User: The target is a metal-dependent phosphohydrolase from Bacteroidota, or possibly one domain of it. The binder is a 63-residue minibinder.

Target: MNLALAQRYILERLTTELSSDFSYHHVNHTLAVEKRAREIALSEGIVDEESLILLSTACFFHDAGFLISYDQHEDFSCQIAEEILPQYDYTSAQINLVKHLIQATKIPQSPDDLLSNILCDADLDYLGGSDYYAIVDTLHQELTHFKRLDPIQDWVQIQIDFLEKHSYFTPTNQKERTEEKKKRIEELRS

Starting binder: DDEKEKNLIRLYKLIVEAAEEIIEEARDPDRDPEEIERLIDKLIILMDIFIEMFEDYWREQNQ

Backbone model:
């Protein structure tokens, strides 16, 4: 597996081919997710290089589908991963694991193992992070631009509903993010 | 062009963040030399993308 070349391929596409109207689902989100996923993985005791490479690969590719379509981007992310990763010495079994991790990120999240728990928690880490309002504002701008919000809906109530339905899957994020997420809900309600 | 300028500014910020991540890892008592190498590779990738995008942007400005 050549992670450096796979990473170069997808970061270049995400940087050069997505418009700035993707204010949330842009390359900075991809990098933040990969950074947090590795932090959680190490805290959960994952030390084998193969698992860490596959996790990072899934992070870099998990939103690649936005290069094709806003709708069903997870399916298109898996399609891009399947087309590209063989060139970088990934086996079919490794690619299938990457696709499995990407699919788990589809809302509502559906992780079923430790690596998918980690990626799902990293993908929504900001819900319990100190930068919540700055990050969620970029999502509001993006959803507004692409006409993904019903104009009658209350954005504050949408946030509350999403935060209340969400739970972290890893012990790491349950410990490190849950209290801050509860504060967000209280702040949004007041 | 306005779009390319916004992407250059975004890349500048990501390059700074990648450099900070390297320093953070180097300060960790449990630091892993292979993790530092991986983080350096990420910084180099972002810098290469920035250079290529800036060169394209600059050529378009001088047509």
């Amino acid at each position: 597996m050549n992670l450096a070349l796979a990473q170069r391929y997808i970061l270049e596409r995400l940087t050069t081919e997505l418009s700035s109207d993707f204010s949330y689902h842009h390359v900075n989100h991809t990098l933040a997710v990969e950074k947090r996923a590795r932090e959680i993985a190490l805290s959960e005791g994952i030390v084998d290089e193969e698992s860490l490479i596959l996790l990072s690969t899934a992070c870099f590719f998990h939103d690649a589908g936005f290069l094709i379509s806003y709708d069903q981007h997870e399916d298109f992310s898996c399609q891009i991963a399947e087309e590209i990763l063989p060139q970088y010495d990934y086996t079919s079994a490794q690619i299938n694991l990457v696709k499995h991790l990407i699919q788990a990120t589809k809302i509502p999240q559906s992780p079923d193992d430790l690596l998918s728990n980690i990626l799902c928690d990293a993908d929504l880490d900001y819900l319990g992070g100190s930068d919540y309002y700055a990050i969620v504002d970029t999502l509001h701008q993006e959803l507004t631009h692409f006409k993904r919000l019903d104009p009658i809906q209350d954005w504050v109530q949408i946030q509350i509903d999403f935060l209340e339905k969400h739970s972290y899957f890893t012990p790491t994020n349950q410990k490190e993010r849950t209290e801050e997420k509860k504060k967000r809900i209280e702040e949004l309600r007041s | 062009d306005d779009e390319k300028e916004k992407n250059l500014i975004r890349l500048y910020k990501l390059i700074v963040e990648a450099a900070e991540e390297i320093i953070e890892e180097a300060r960790d008592p449990d630091r892993d030399p292979e993790e530092i190498e991986r983080l350096i590779d990420k910084l180099i990738i972002l810098m290469d993308i920035f250079i290529e995008m800036f060169e394209d942007y600059w050529r378009e400005q001088n047509q």

What is the site like?

Expert: It is mostly helical. The target's L11, T15 and L31 offer nonpolar contact, alongside charged R8, E12, E34, K35 and R38 and loop residues S20 and H26. The binder meets it with two helices. Every structure and outcome here is computed, with nothing measured.

User: The first round edits the binder's second helix with I49L+E52I. What happens?

Expert: Predicted affinity decreases. Binder I49 touches target L11, E12 and T15, whereas leucine misses T15. Isoleucine at 52 gives up a salt bridge to target R8 and finds no steady partner. Either loss could matter, and the starting design stays.

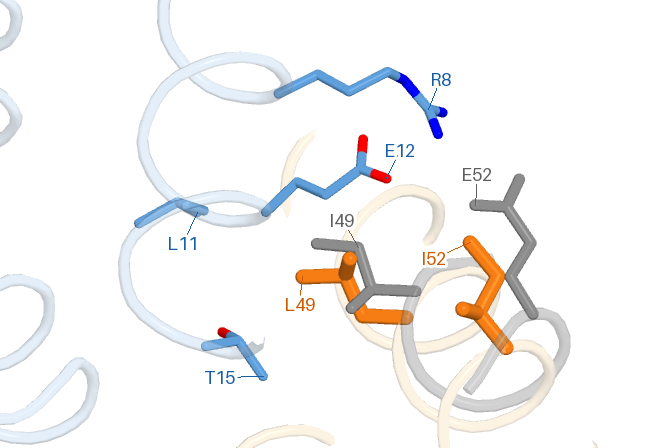
I49L+E52I near target R8, L11, E12 and T15, with old side chains gray, new ones orange and target residues blue. The close-ups each come from a single predicted structure, whose polar contacts are dashed; some don't hold up in repeat predictions, and the text doesn't count them.

User: What about R38H, in the same helix?

Expert: The calculation favors it. The binder's arginine forms a salt bridge with target E34 but sits close to the target's own R38. Histidine hydrogen-bonds to that glutamate and still rests against the target's arginine. Being mostly uncharged, it probably relieves repulsion. R38H is carried forward in the best design so far.

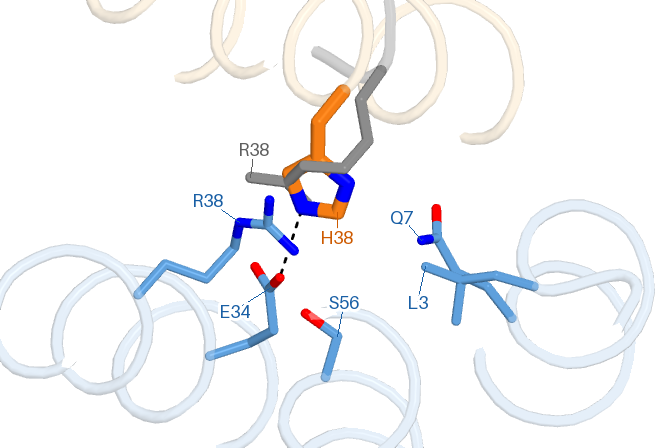
R38H beside target Q7, E34 and R38.

User: And K42T+E52R on top of that?

Expert: This pair is disfavored by the calculation. Binder position 42 trades its salt bridge with target E34 for a hydrogen bond to target Q7. Arginine at 52 pairs with target E12 but now faces the like charge of target R8. The new contacts apparently do not repay the old, so both edits are dropped.

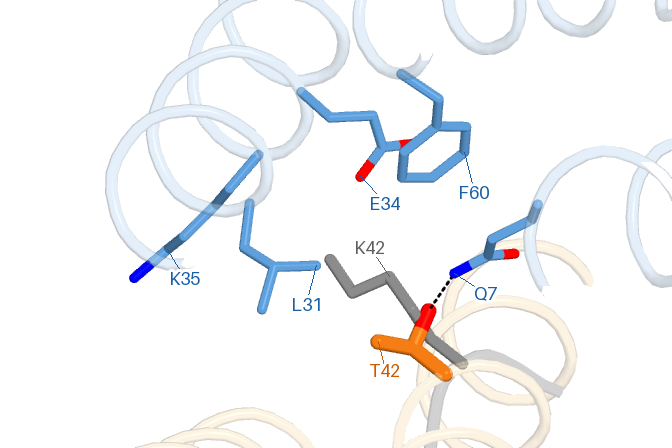
K42T near target Q7, L31 and E34.

User: How does E3K+E52D fare?

Expert: Predicted affinity falls. In the binder's first helix, E3 hydrogen-bonds to target S20, while lysine only grazes target T16 and E17. Aspartate at 52 keeps the bridge to target R8. That casts suspicion on E3K, although the shorter acid could also contribute. Neither is kept.

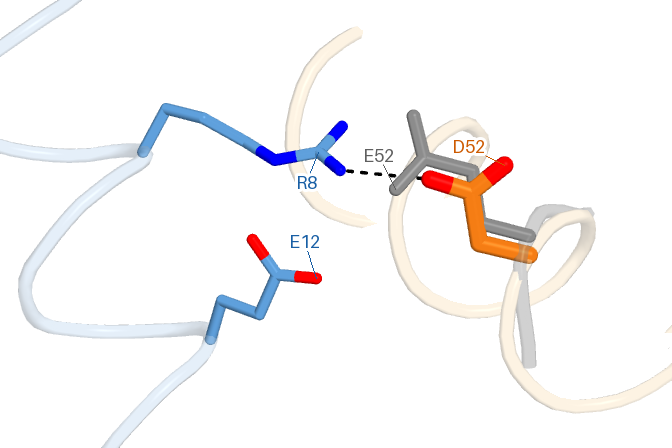
E52D with target R8 and E12.

User: What does I45V do?

Expert: Predicted affinity is about the same. Binder I45, in the second helix, lies against target A4, Q7 and R8. The smaller valine loses A4 but retains the others, which seems sufficient. Isoleucine stays.

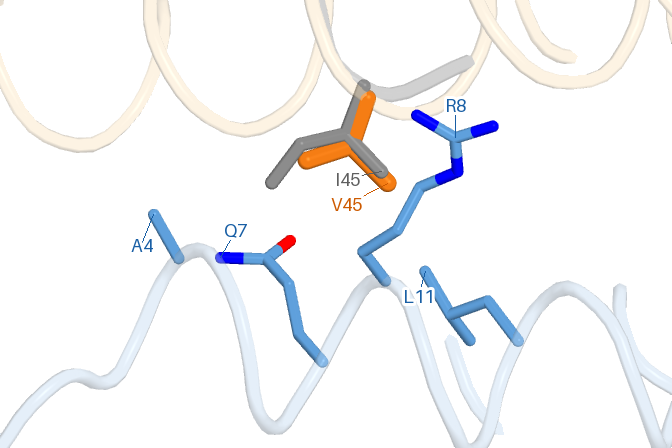
I45V against target A4, Q7, R8 and L11.

User: And K6R+E21D, both in the first helix?

Expert: The calculation has no real preference. Arginine at 6 hydrogen-bonds to target S20, which lysine only brushes. Aspartate at 21 keeps glutamate's contact with target K35 and adds a salt bridge. These additions bring no net predicted gain, and the pair is not adopted.

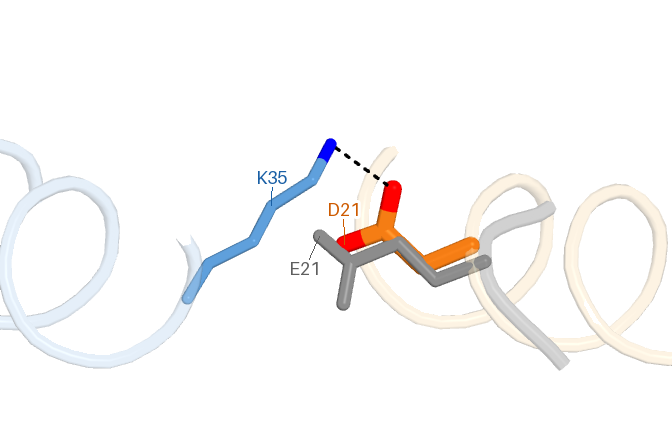
E21D next to target K35.

User: What comes of H38W?

Expert: Predicted affinity decreases sharply. Tryptophan contacts target E34 and R38 but lacks histidine's hydrogen bond to that glutamate. A bulky, largely nonpolar ring probably suits this charged patch poorly. Histidine remains.

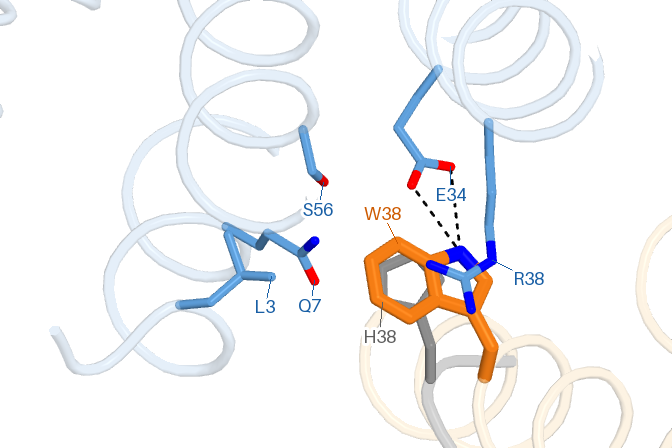
H38W beside target Q7, E34 and R38.

User: What about L14F+I49V?

Expert: The calculation strongly disfavors it. Binder L14, in the first helix, normally sits against target N28 and L31, and binder I49 against target L11 and E12. The variant cannot be placed reliably on the target, so its contacts are unknown. Enlarging one side chain while shrinking the other may spoil the fit, and both edits are discarded.

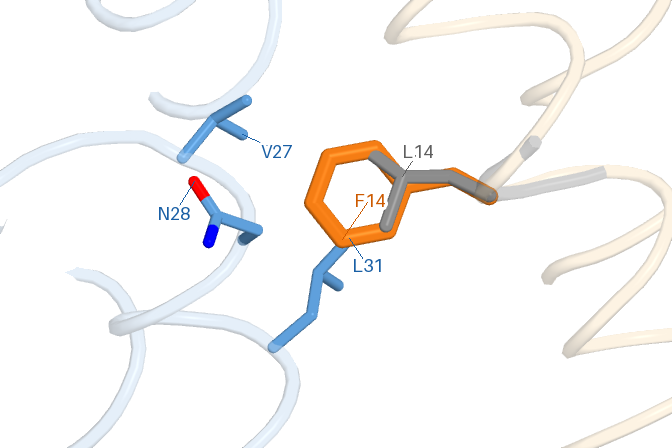
L14F near target V27, N28 and L31, with the variant laid onto the earlier design's pose.

User: And L14K alone?

Expert: There is a large drop in predicted affinity. Lysine still reaches target N28 and L31, but it brings a charge beside a hydrophobic side chain, which is probably costly. Binder N7 and L11 also lose their packing against target T15. Leucine is retained.

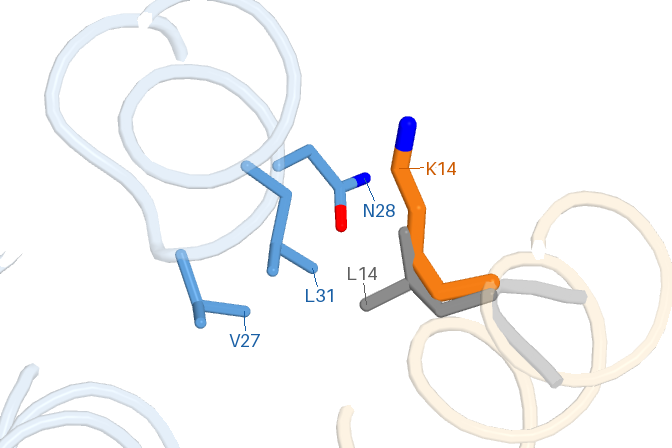
L14K near target V27, N28 and L31.

User: How does N7L+K42R do?

Expert: It is disfavored by the calculation. Binder N7, in the first helix, hydrogen-bonds to the backbone of target T15. Leucine's side chain cannot, and it touches target S20 instead. Arginine at 42 preserves the bridge to target E34 and adds contact with target L31. The lost hydrogen bond is a plausible cause, though untested alone. Neither edit stays.

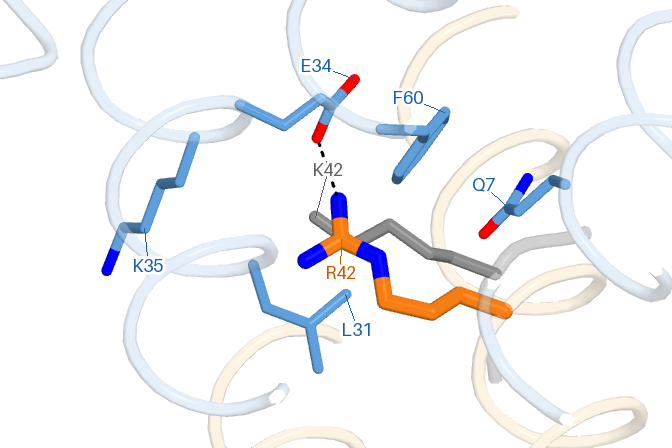
K42R near target Q7, L31 and E34.

User: What happens with R10K?

Expert: Predicted affinity decreases steeply. Binder R10, in the first helix, lies against target H26 and V27, while lysine scarcely reaches H26. Binder N7 also loses packing against target T15. Preserving the charge is evidently not enough, so arginine stays.

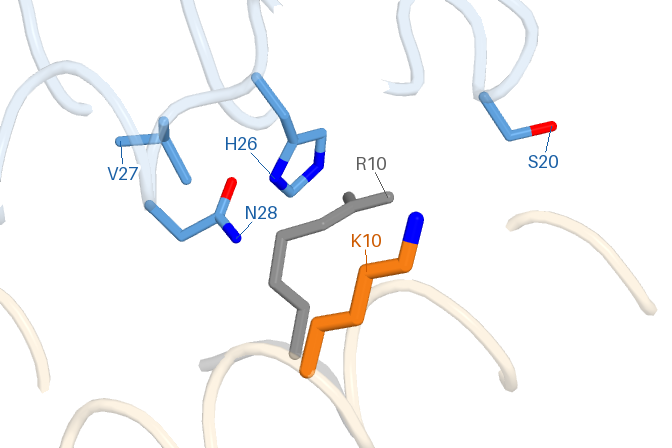
R10K near target S20, H26, V27 and N28.

User: And D1S+E21D?

Expert: Predicted affinity increases. Position 1, at the binder's tip, has no steady target contact before or after. Aspartate at 21 again adds a salt bridge to target K35, and binder I49 regains contact with target T15. The bridge may help, but it brought no net gain alongside K6R, so neither edit earns sole credit. Both join R38H in the best design so far.

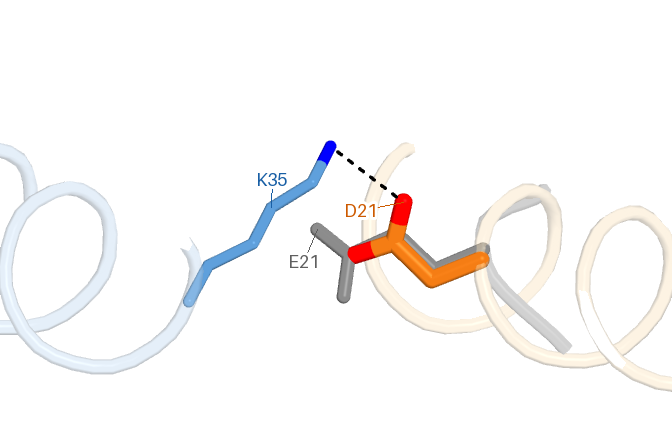
E21D next to target K35.

User: What does E34Q do in the binder's second helix?

Expert: It leaves predicted affinity essentially unchanged. Binder E34 sits near the like charge of target E49, and glutamine removes that pairing without making a steady contact. The repulsion seems to cost little, and the edit is not kept.

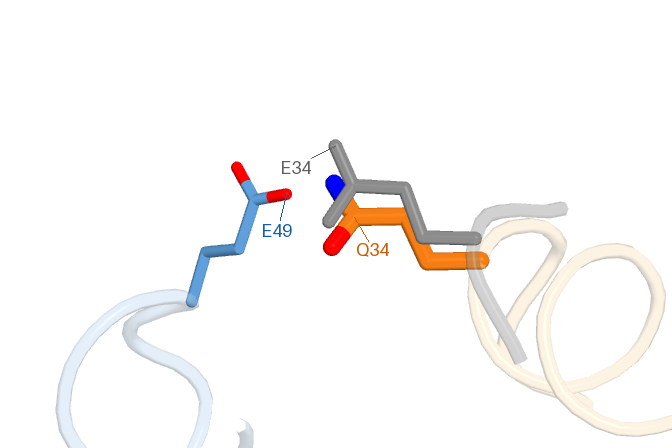
E34Q near target E49.

User: How about I49V by itself?

Expert: The calculation disfavors it. Binder I49 now spans target R8, L11, E12 and T15, but valine reaches only E12 and T15. The shorter side chain probably underfills this stretch of helix, so isoleucine stays.

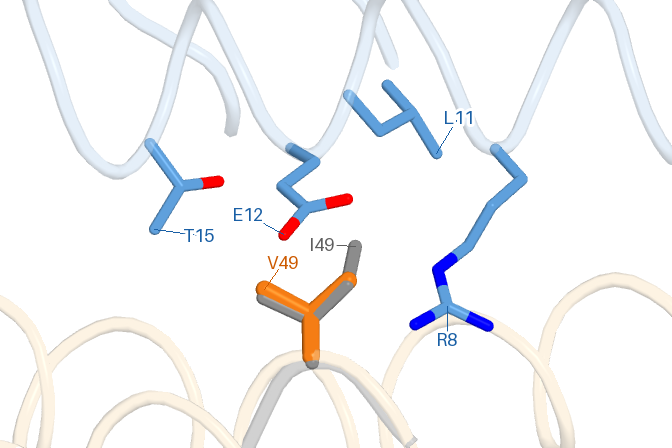
I49V against target R8, L11, E12 and T15.

User: And E3K+K42T?

Expert: Predicted affinity goes down. Lysine at 3 loses the hydrogen bonds to target S20, and threonine at 42 again exchanges the bridge to target E34 for a hydrogen bond to target Q7. Both edits have appeared in other disfavored pairs but never alone, so their shares are unknown. Neither is adopted.

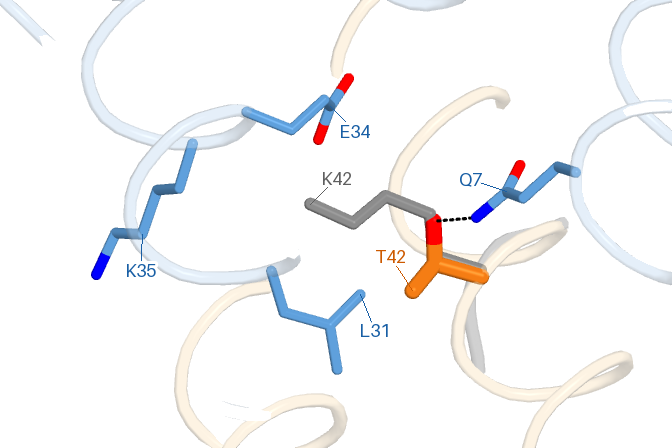
K42T near target Q7, L31, E34 and K35.

User: What comes of R10L?

Expert: Predicted affinity holds about level. Arginine's hydrogen bond to target H26 and its contact with H26 and V27 give way to leucine resting against target N28. Neither the charge nor that hydrogen bond seems essential, and the contacts do not fully explain why lysine fares so much worse. Arginine is retained.

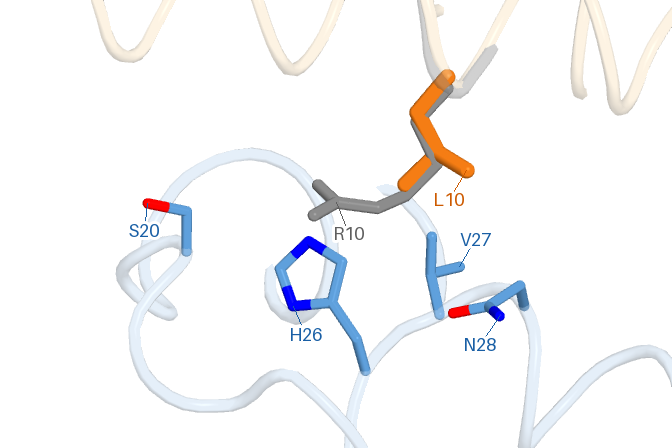
R10L near target S20, H26, V27 and N28.

User: And I9V+E34Q?

Expert: The calculation rates it about equal to the best design so far. Binder position 9, in the first helix, has no steady target contact with either side chain. Glutamine at 34 removes the like charge near target E49 and only skims that residue, again without predicted benefit. Neither edit is carried forward.

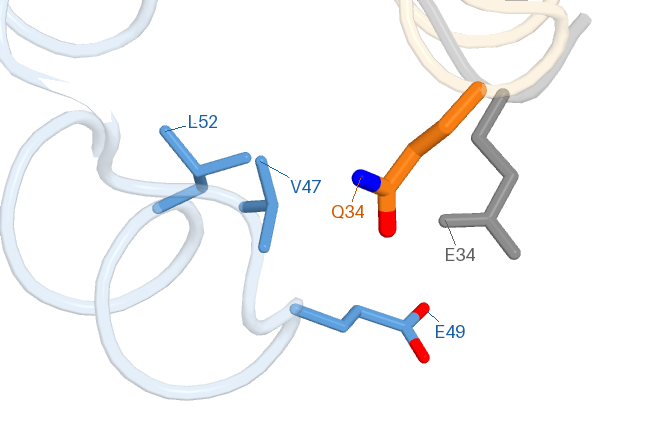
E34Q near target V47, E49 and L52.

User: Which design is best overall?

Expert: It is the one carrying D1S+E21D+R38H. Its predicted affinity is far higher than the starting design's, and its interface is modelled with confidence.

Final binder: SDEKEKNLIRLYKLIVEAAEDIIEEARDPDRDPEEIEHLIDKLIILMDIFIEMFEDYWREQNQ

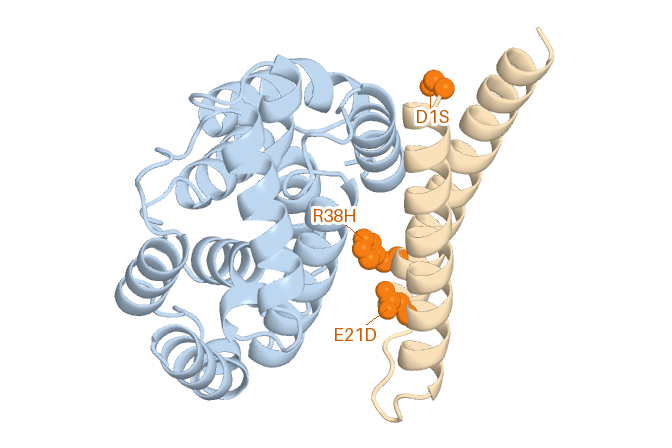
The final complex, with the target pale blue, the binder pale orange and side chains that differ from the start as orange spheres.

User: What does this target want from a binder?

Expert: The predictions favor aliphatic side chains along the target's helices: leucine at binder position 14 against target N28 and L31, and isoleucine at 49 across target L11 and T15. Binder L11, L46 and M53 extend this surface but are untested, while position 45 tolerates valine.

Around that surface, they favor histidine at binder position 38, which can hydrogen-bond to target E34 without setting a full positive charge against target R38. Position 10 accepts arginine or leucine. Evidence from paired edits alone supports binder E3 at target S20, binder N7 at the target T15 backbone, binder D21 at target K35, binder K42 at target E34 and binder E52 at target R8.

The calculation argues against lysine at binder positions 10 or 14, tryptophan at 38 and valine at 49, and it gives no reward for neutralizing binder E34.